# Design review: a minibinder for ATP synthase subunit epsilon

The target was F0F1 ATP synthase subunit epsilon from Thermosulfurimonas.

Target sequence: MVRAHERAHLAAGGELVISGPHYVYRRGPDGRLYAVGGDVVIDTSGVPGDPEATLRKAERIIRAALAPLNPSPQDLRVALRAQMMAMQARLEVARERMEEGHAYRA

Starting binder sequence: EIERLKSPFKNSKEEEREIAELIFFIRVLLQLQSLANMLKSTPRDPEEKQEQLEEIEEIARRFMEQVKDFVQD

Folding the sequences together gives this model.
């Protein structure tokens, strides 16, 4: 159901949620309005200068995007971009640790 | 940056292919991360572990560059 799907994003997103849920309604044959679409807008920005915080936020974004039972293609694109952000953050942390190790060689 | 999370509807054949590709890309990145975690926890020579970890991370970087072009649309 559309409402349950967006509620899952909202619950898992928490403070990441900027806006939503937003529903699209269509009138059924009985004259009642039914939610036939919806969305939730989240903050997917990295944390400049803090790759460890970026990694933690990316993991939260992934959980929020994948929270519903049947993630949409857009949900999966968001999860994929967050996975890429997480991997880039991990590589940055690893590089910094390697540079620290080399700096102590005489 | 902001992103919009959406409810799925009846997927077209094009969307079904996109879903399968997206899931595949996500799995590849997770497998690379899992291998890196396994190498960090395996008892081995520290210099050899570092080299193997760097190779895994370089493969991930190259893969992410290819995927980046796919998701730019």
């Amino acid at each position: 159901m559309v409402r349950a799907h967006e509620r899952a994003h909202l619950a898992a997103g928490g403070e990441l949620v900027i806006s939503g849920p937003h529903y699209v309604y269509r009138r059924g044959p009985d004259g009642r309005l039914y939610a036939v679409g919806g969305d939730v807008v989240i903050d997917t920005s990295g944390v400049p200068g803090d790759p460890e915080a970026t990694l933690r936020k990316a993991e939260r974004i992934i959980r929020a995007a994948l929270a519903p039972l049947n993630p949409s293609p857009q949900d999966l694109r968001v999860a994929l971009r967050a996975q890429m952000m997480a991997m880039q953050a991990r590589l940055e942390v690893a590089r910094e640790r390697m540079e620290e190790g080399h700096a102590y060689r005489a | 940056e902001i992103e919009r999370l959406k409810s799925p509807f009846k997927n077209s054949k094009e969307e079904e292919r996109e879903i399968a590709e997206l899931i595949f890309f996500i799995r590849v990145l997770l497998q690379l991360q899992s291998l890196a975690n396994m190498l960090k926890s395996t008892p081995r020579d520290p210099e050899e572990k570092q080299e193997q970890l760097e190779e895994i991370e370089e493969i991930a970087r190259r893969f992410m560059e290819q995927v980046k072009d796919f998701v730019q649309d």

All structures and binding effects below are model predictions, and experiments might show something different.

Mutant 1. Were the binder to take on K6V and N37F, the predicted result would be essentially unchanged binding. Binder Val6, in the N-terminal strand, kept the hydrogen bonds that Lys6 had made to target His5, Ser72 and Asp75, probably because they came from its backbone. Position 37, in the first helix, went from grazing target Arg90 to making no lasting contact. Neither change was kept.

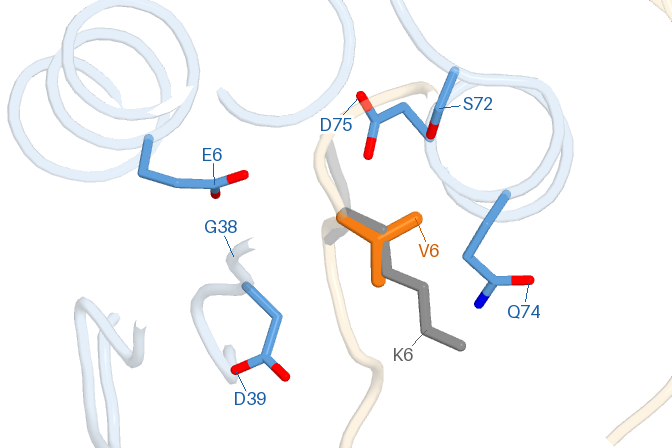
K6V near target Asp39, Ser72, Gln74 and Asp75, with the old side chain gray, the new one orange and target residues blue. The close-ups each come from a single predicted structure, whose polar contacts are dashed; the text goes by what most predictions agree on, which may be fewer bonds.

Mutant 2. The variant with L5M and L30N behaved in the model as an equivalent of the parent, the best design so far. Binder Met5 stayed against target His9, Ile42, Ala65 and Val78, trading Ala64 and Asp75 for packing on Val40, so this largely nonpolar pocket seemed to accept either side chain. Binder Asn30 hydrogen-bonded to target Gln83, where leucine had only packed. The parent was retained.

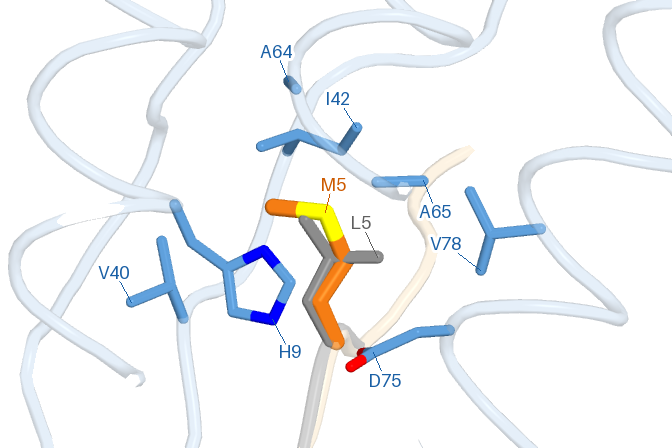
L5M among target His9, Val40, Ile42, Ala65 and Val78.

Mutant 3. Modeling suggested that, upon V71L, the binder gained affinity. Val71, in the binder's second helix, had packed against target Leu80 and Arg81, with a backbone hydrogen bond to the latter. Leu71 kept only Leu80. The longer side chain may have fitted that hydrophobic neighbor better, but the contacts alone did not explain the gain. This mutant became the parent.

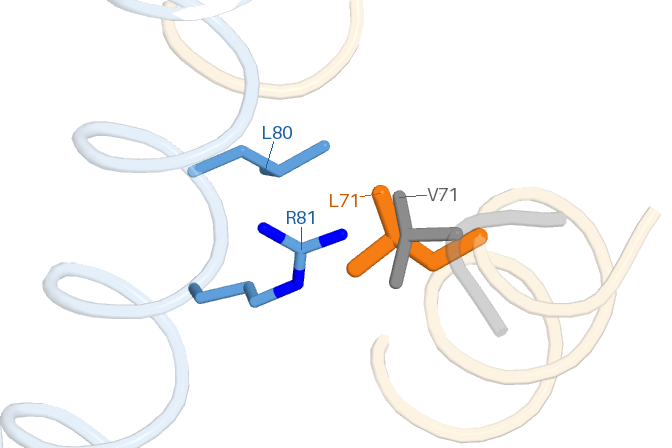
V71L beside target Leu80 and Arg81.

Mutant 4. According to the prediction, the I19A variant bound about as well as the parent. Ile19, in the binder's first helix, had rested on target Pro73 and Leu76, whereas alanine only brushed Leu76. That packing therefore appeared dispensable, though the change was not adopted.

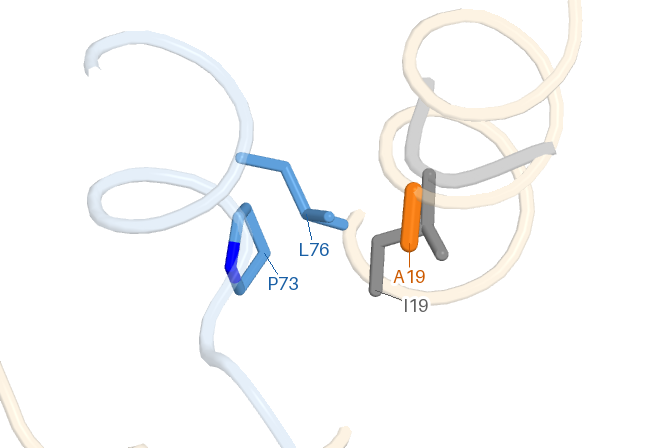
I19A near target Pro73 and Leu76.

Mutant 5. The pairing of L22I and K68R was predicted to be a neutral change. Binder Ile22 kept leucine's contacts with target Leu76 and Arg77 and added Leu80, while its neighbor Ile23 lost touch with Leu76. In the second helix, binder Arg68 lay against target Met84 as lysine had. The parent stayed in place.

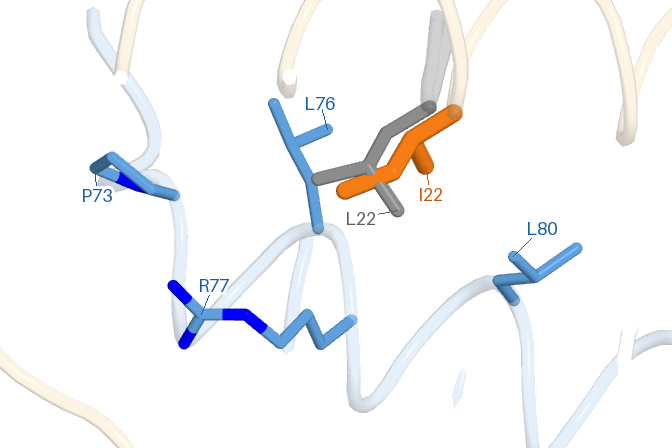
L22I with target Leu76, Arg77 and Leu80.

Mutant 6. For the variant with N11S and K68R, computed affinity stayed level. Binder loop residue Asn11 had only skimmed target Pro73, so serine gave up little in losing that contact. Binder Arg68 again packed on target Met84, suggesting that either long, basic side chain served. Both changes were dropped.

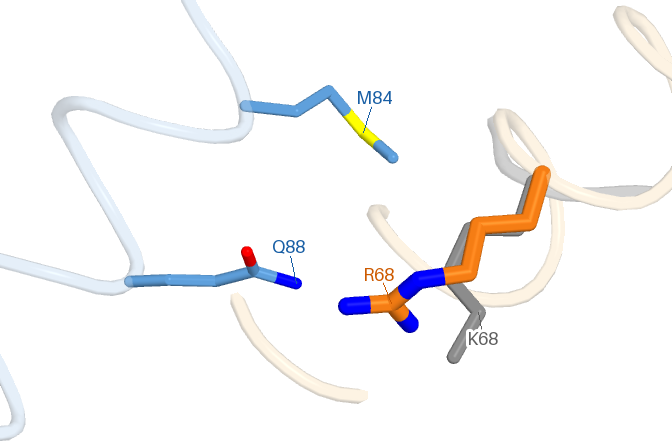
K68R near target Met84 and Gln88.

Mutant 7. Were V67S and F70S introduced together, the expected result would be a large loss of binding. No reliable bound arrangement emerged. Binder Val67 had packed on target Leu80 and Met84, a greasy surface poorly suited to serine. Binder Phe70 had no persistent target contact but may have supported the fold, so either change could have been responsible. The parent was retained.

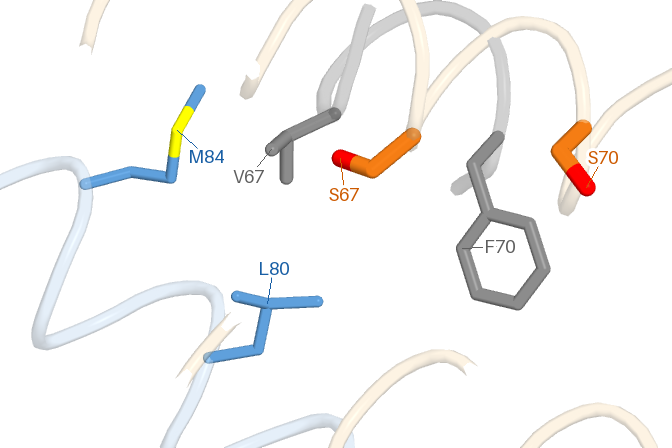
V67S and F70S laid onto the parent's pose, with target Leu80 and Met84.

Mutant 8. The variant with E3Q and L22I behaved as an improved binder in the model. In the binder's strand, Gln3 kept its backbone pairing with target Ile42 and its packing on Thr44 and Val78, but exchanged glutamate's salt bridge to Arg81 for a hydrogen bond to Gln74. Binder Ile22 again reached target Leu80. The neutral result of mutant 5 hinted that E3Q mattered more, but neither change was tested alone. Both passed into the new parent.

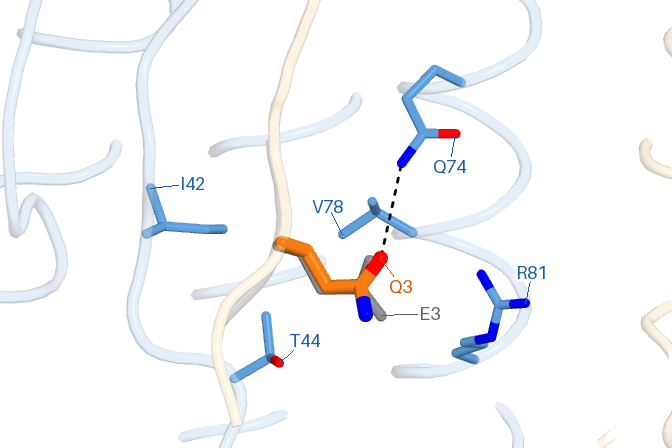
E3Q with target Ile42, Thr44, Gln74, Val78 and Arg81.

Mutant 9. Modeling suggested that, upon F25V and M64L, the binder lost much of its affinity, and the complex could not be placed with confidence. Binder Phe25 had covered target Leu80, while binder Met64 had spanned target Met84, Met87 and Gln88. Both replacements were hydrophobic, so reach and shape probably mattered, at one position or both. Neither was kept.

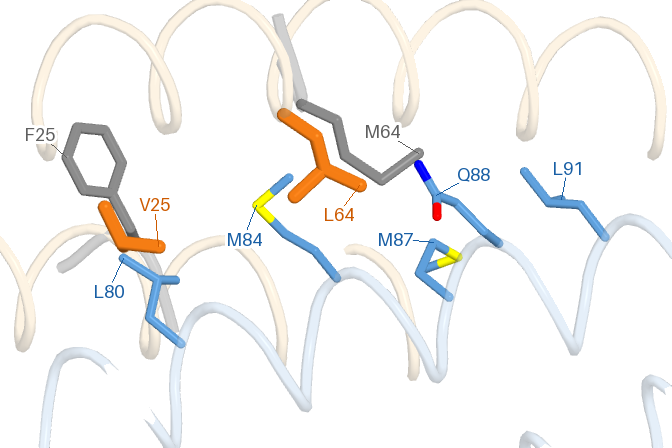
M64L and F25V laid onto the parent's pose, with target Leu80, Met84, Met87 and Gln88.

Mutant 10. According to the prediction, the variant with L5Y and E15N bound worse than the parent. Binder Tyr5 kept leucine's contacts and added hydrogen bonds to the backbone of target Ile61 and Ala65, while binder Asn15 touched target Pro73 as glutamate had. Elsewhere, binder Asn11 and Glu18 lost packing on target Pro73 and Arg77, respectively. The bulky ring may have strained a pocket that took leucine or methionine, though E15N could also have contributed. The parent stood.

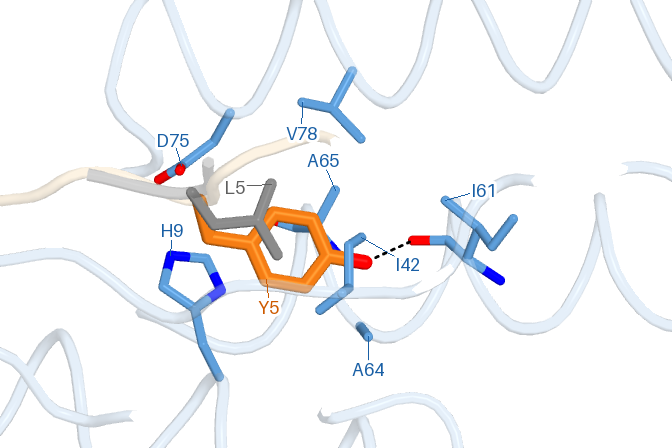
L5Y among target His9, Ile42, Ile61, Ala65 and Val78.

Mutant 11. I2N was, by prediction, probably a neutral change. Ile2, in the binder's strand, had packed on target Ile18 and Val41, and asparagine kept only Val41. The hydrophobic contact with Ile18 seemed to contribute little. Isoleucine was retained.

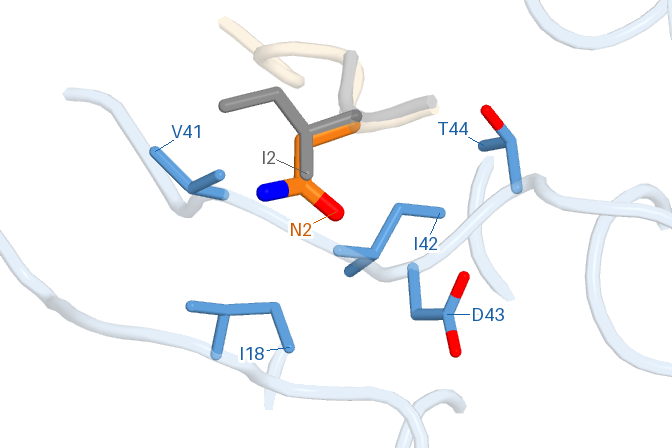
I2N near target Ile18 and Val41.

Mutant 12. For the variant with I22W and I26Y, predicted affinity fell sharply. Binder Trp22 kept target Leu76 but exchanged Arg77 and Leu80 for Pro71. Binder Tyr26 had no stable contact, where isoleucine had packed on target Ala79 and Leu80. Binder Phe25 also picked up target Leu66 and Leu76, suggesting that the added bulk had displaced the first helix. The mutant was discarded.

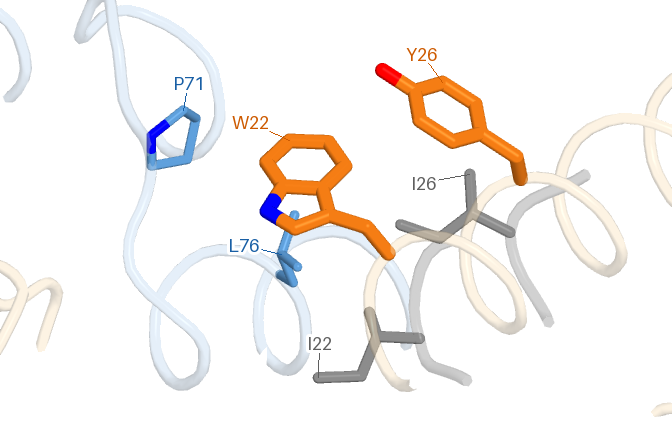
I22W and I26Y with the parent laid onto the new pose, beside target Pro71 and Leu76.

Mutant 13. Were the binder to carry Q50R and E57A, the modeled result would be an improvement in binding. In the second helix, binder Arg50 only grazed target Met98 and His102, where glutamine had packed on Met98. Binder Ala57 stayed on target Leu91 but lacked glutamate's salt bridge to Arg95. Meanwhile, binder Leu29, Leu32 and Gln33 gained contacts with target Met84, Met87 and Gln83, respectively. The helices may have settled closer, though neither change could be credited alone. This became the parent.

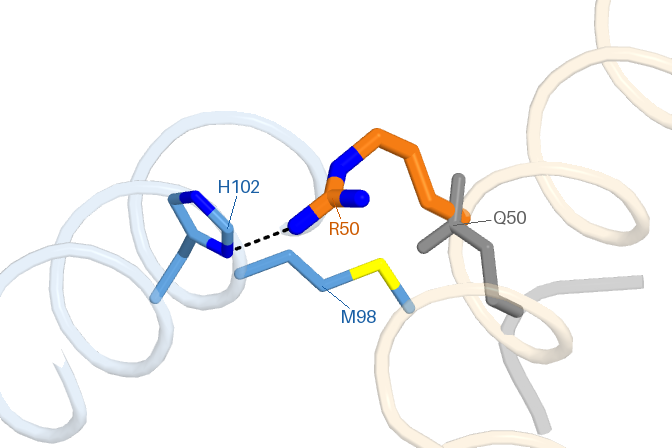
Q50R near target Met98 and His102.

Mutant 14. The variant with S7R and I22E behaved computationally as a severely compromised binder, with no dependable docked structure. Ser7, just past the binder's strand, had nestled against target Val2 and His5 and hydrogen-bonded to Glu6 and Gly38. Arginine may not have fitted there, and binder Glu22 would have put a charge against target Leu76 and Leu80. Either could explain the loss, and neither was kept.

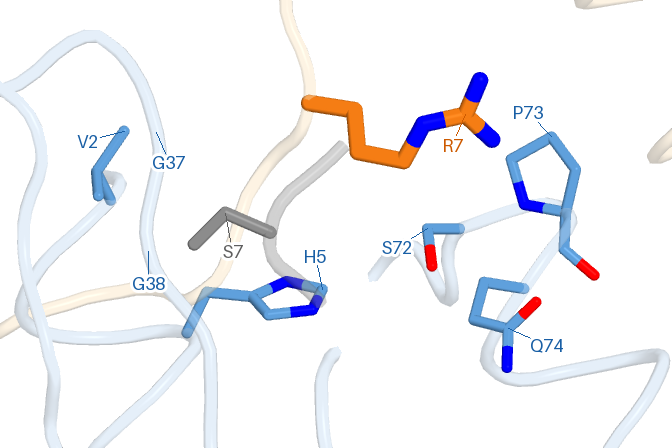
S7R laid onto the parent's pose, with target Val2, His5, Gly37 and Gly38.

Mutant 15. Modeling suggested that, upon E18Q and L30F, the binder retained its affinity. In the first helix, binder Gln18 replaced a salt bridge to target Arg77 with a hydrogen bond, so the charge seemed unnecessary. Binder Phe30, like leucine in the parent, made only glancing contact with target Gln83. The parent was unchanged.

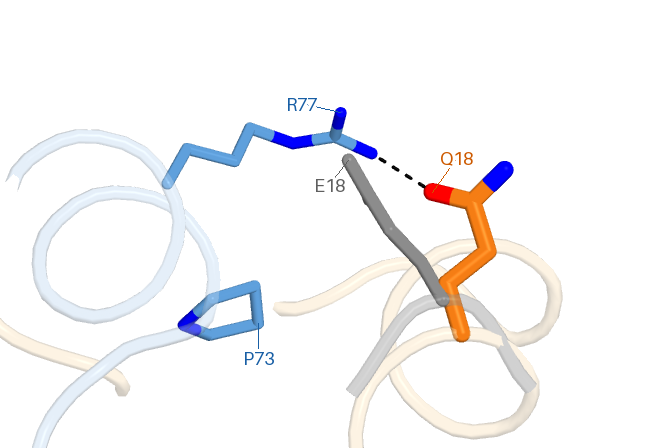
E18Q near target Pro73 and Arg77.

Mutant 16. According to the prediction, I2N on the current parent left binding about the same. Binder Asn2 held target Val41 and lost Ile18, repeating the tolerance seen in mutant 11. Isoleucine again stayed.

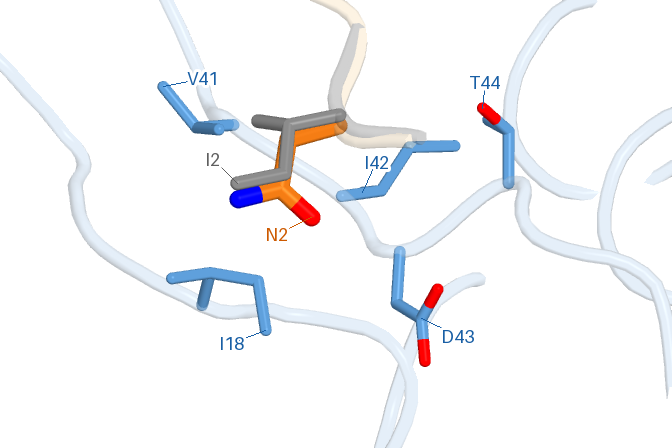
I2N beside target Ile18, Val41 and Ile42.

Mutant 17. The pairing of E1S and L30E was predicted to make a better binder. Ser1, at the binder's tip, kept backbone-mediated hydrogen bonds to target Thr44 and Ser45. Binder Glu30 hydrogen-bonded to target Gln83, while binder Ile26 gained packing on target Ala79 and Gln83, and binder Gln33 on target Ala86. Asn30 had bonded to Gln83 in mutant 2 without a net gain, so that bond alone was an uncertain explanation. Both changes were kept.

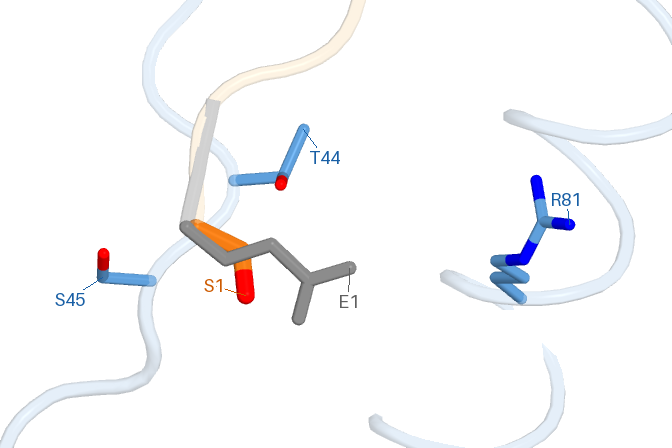
E1S with target Thr44, Ser45 and Arg81.

Mutant 17 was the best design overall, combining E1S, E3Q, L22I, L30E, Q50R, E57A and V71L. It had a confidently modeled interface and was predicted to bind far better than the starting design.

Final binder sequence: SIQRLKSPFKNSKEEEREIAEIIFFIRVLEQLQSLANMLKSTPRDPEEKREQLEEIAEIARRFMEQVKDFLQD

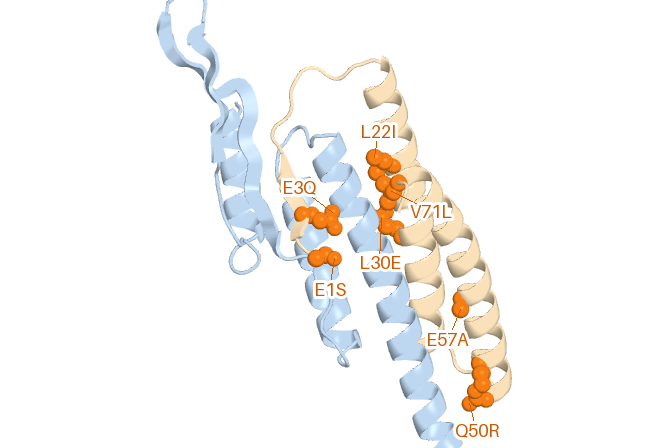
The final complex, with the target pale blue, the binder pale orange and the side chains that differ from the start as orange spheres.

The predictions favored a binder that gripped two parts of this target. One was a backbone pairing of binder residues 1 to 7 along target Gly38 to Ser45, with leucine or methionine at position 5 in the pocket by target Ile42, Ala65 and Val78, and a small hydrogen-bonding serine at 7. The other was the target's helical face around Leu76, Leu80, Met84 and Met87. There the favored binder residues were leucine or isoleucine at 22, Phe25, Ile26, Met64, Val67 and Leu71.

At the margins, the best design had Gln3, Glu30 and Ala57, while binder positions 2, 6, 11, 18, 19, 37 and 68 tolerated the replacements tried. Salt bridges from binder positions 3, 18 and 57 appeared expendable. The predictions argued against aromatic bulk at 5, 22 and 26, arginine at 7, a charge at 22, reshaping 25 and 64, and serine at 67 and 70. Each of those warnings came from a paired change, so the individual culprits remained uncertain.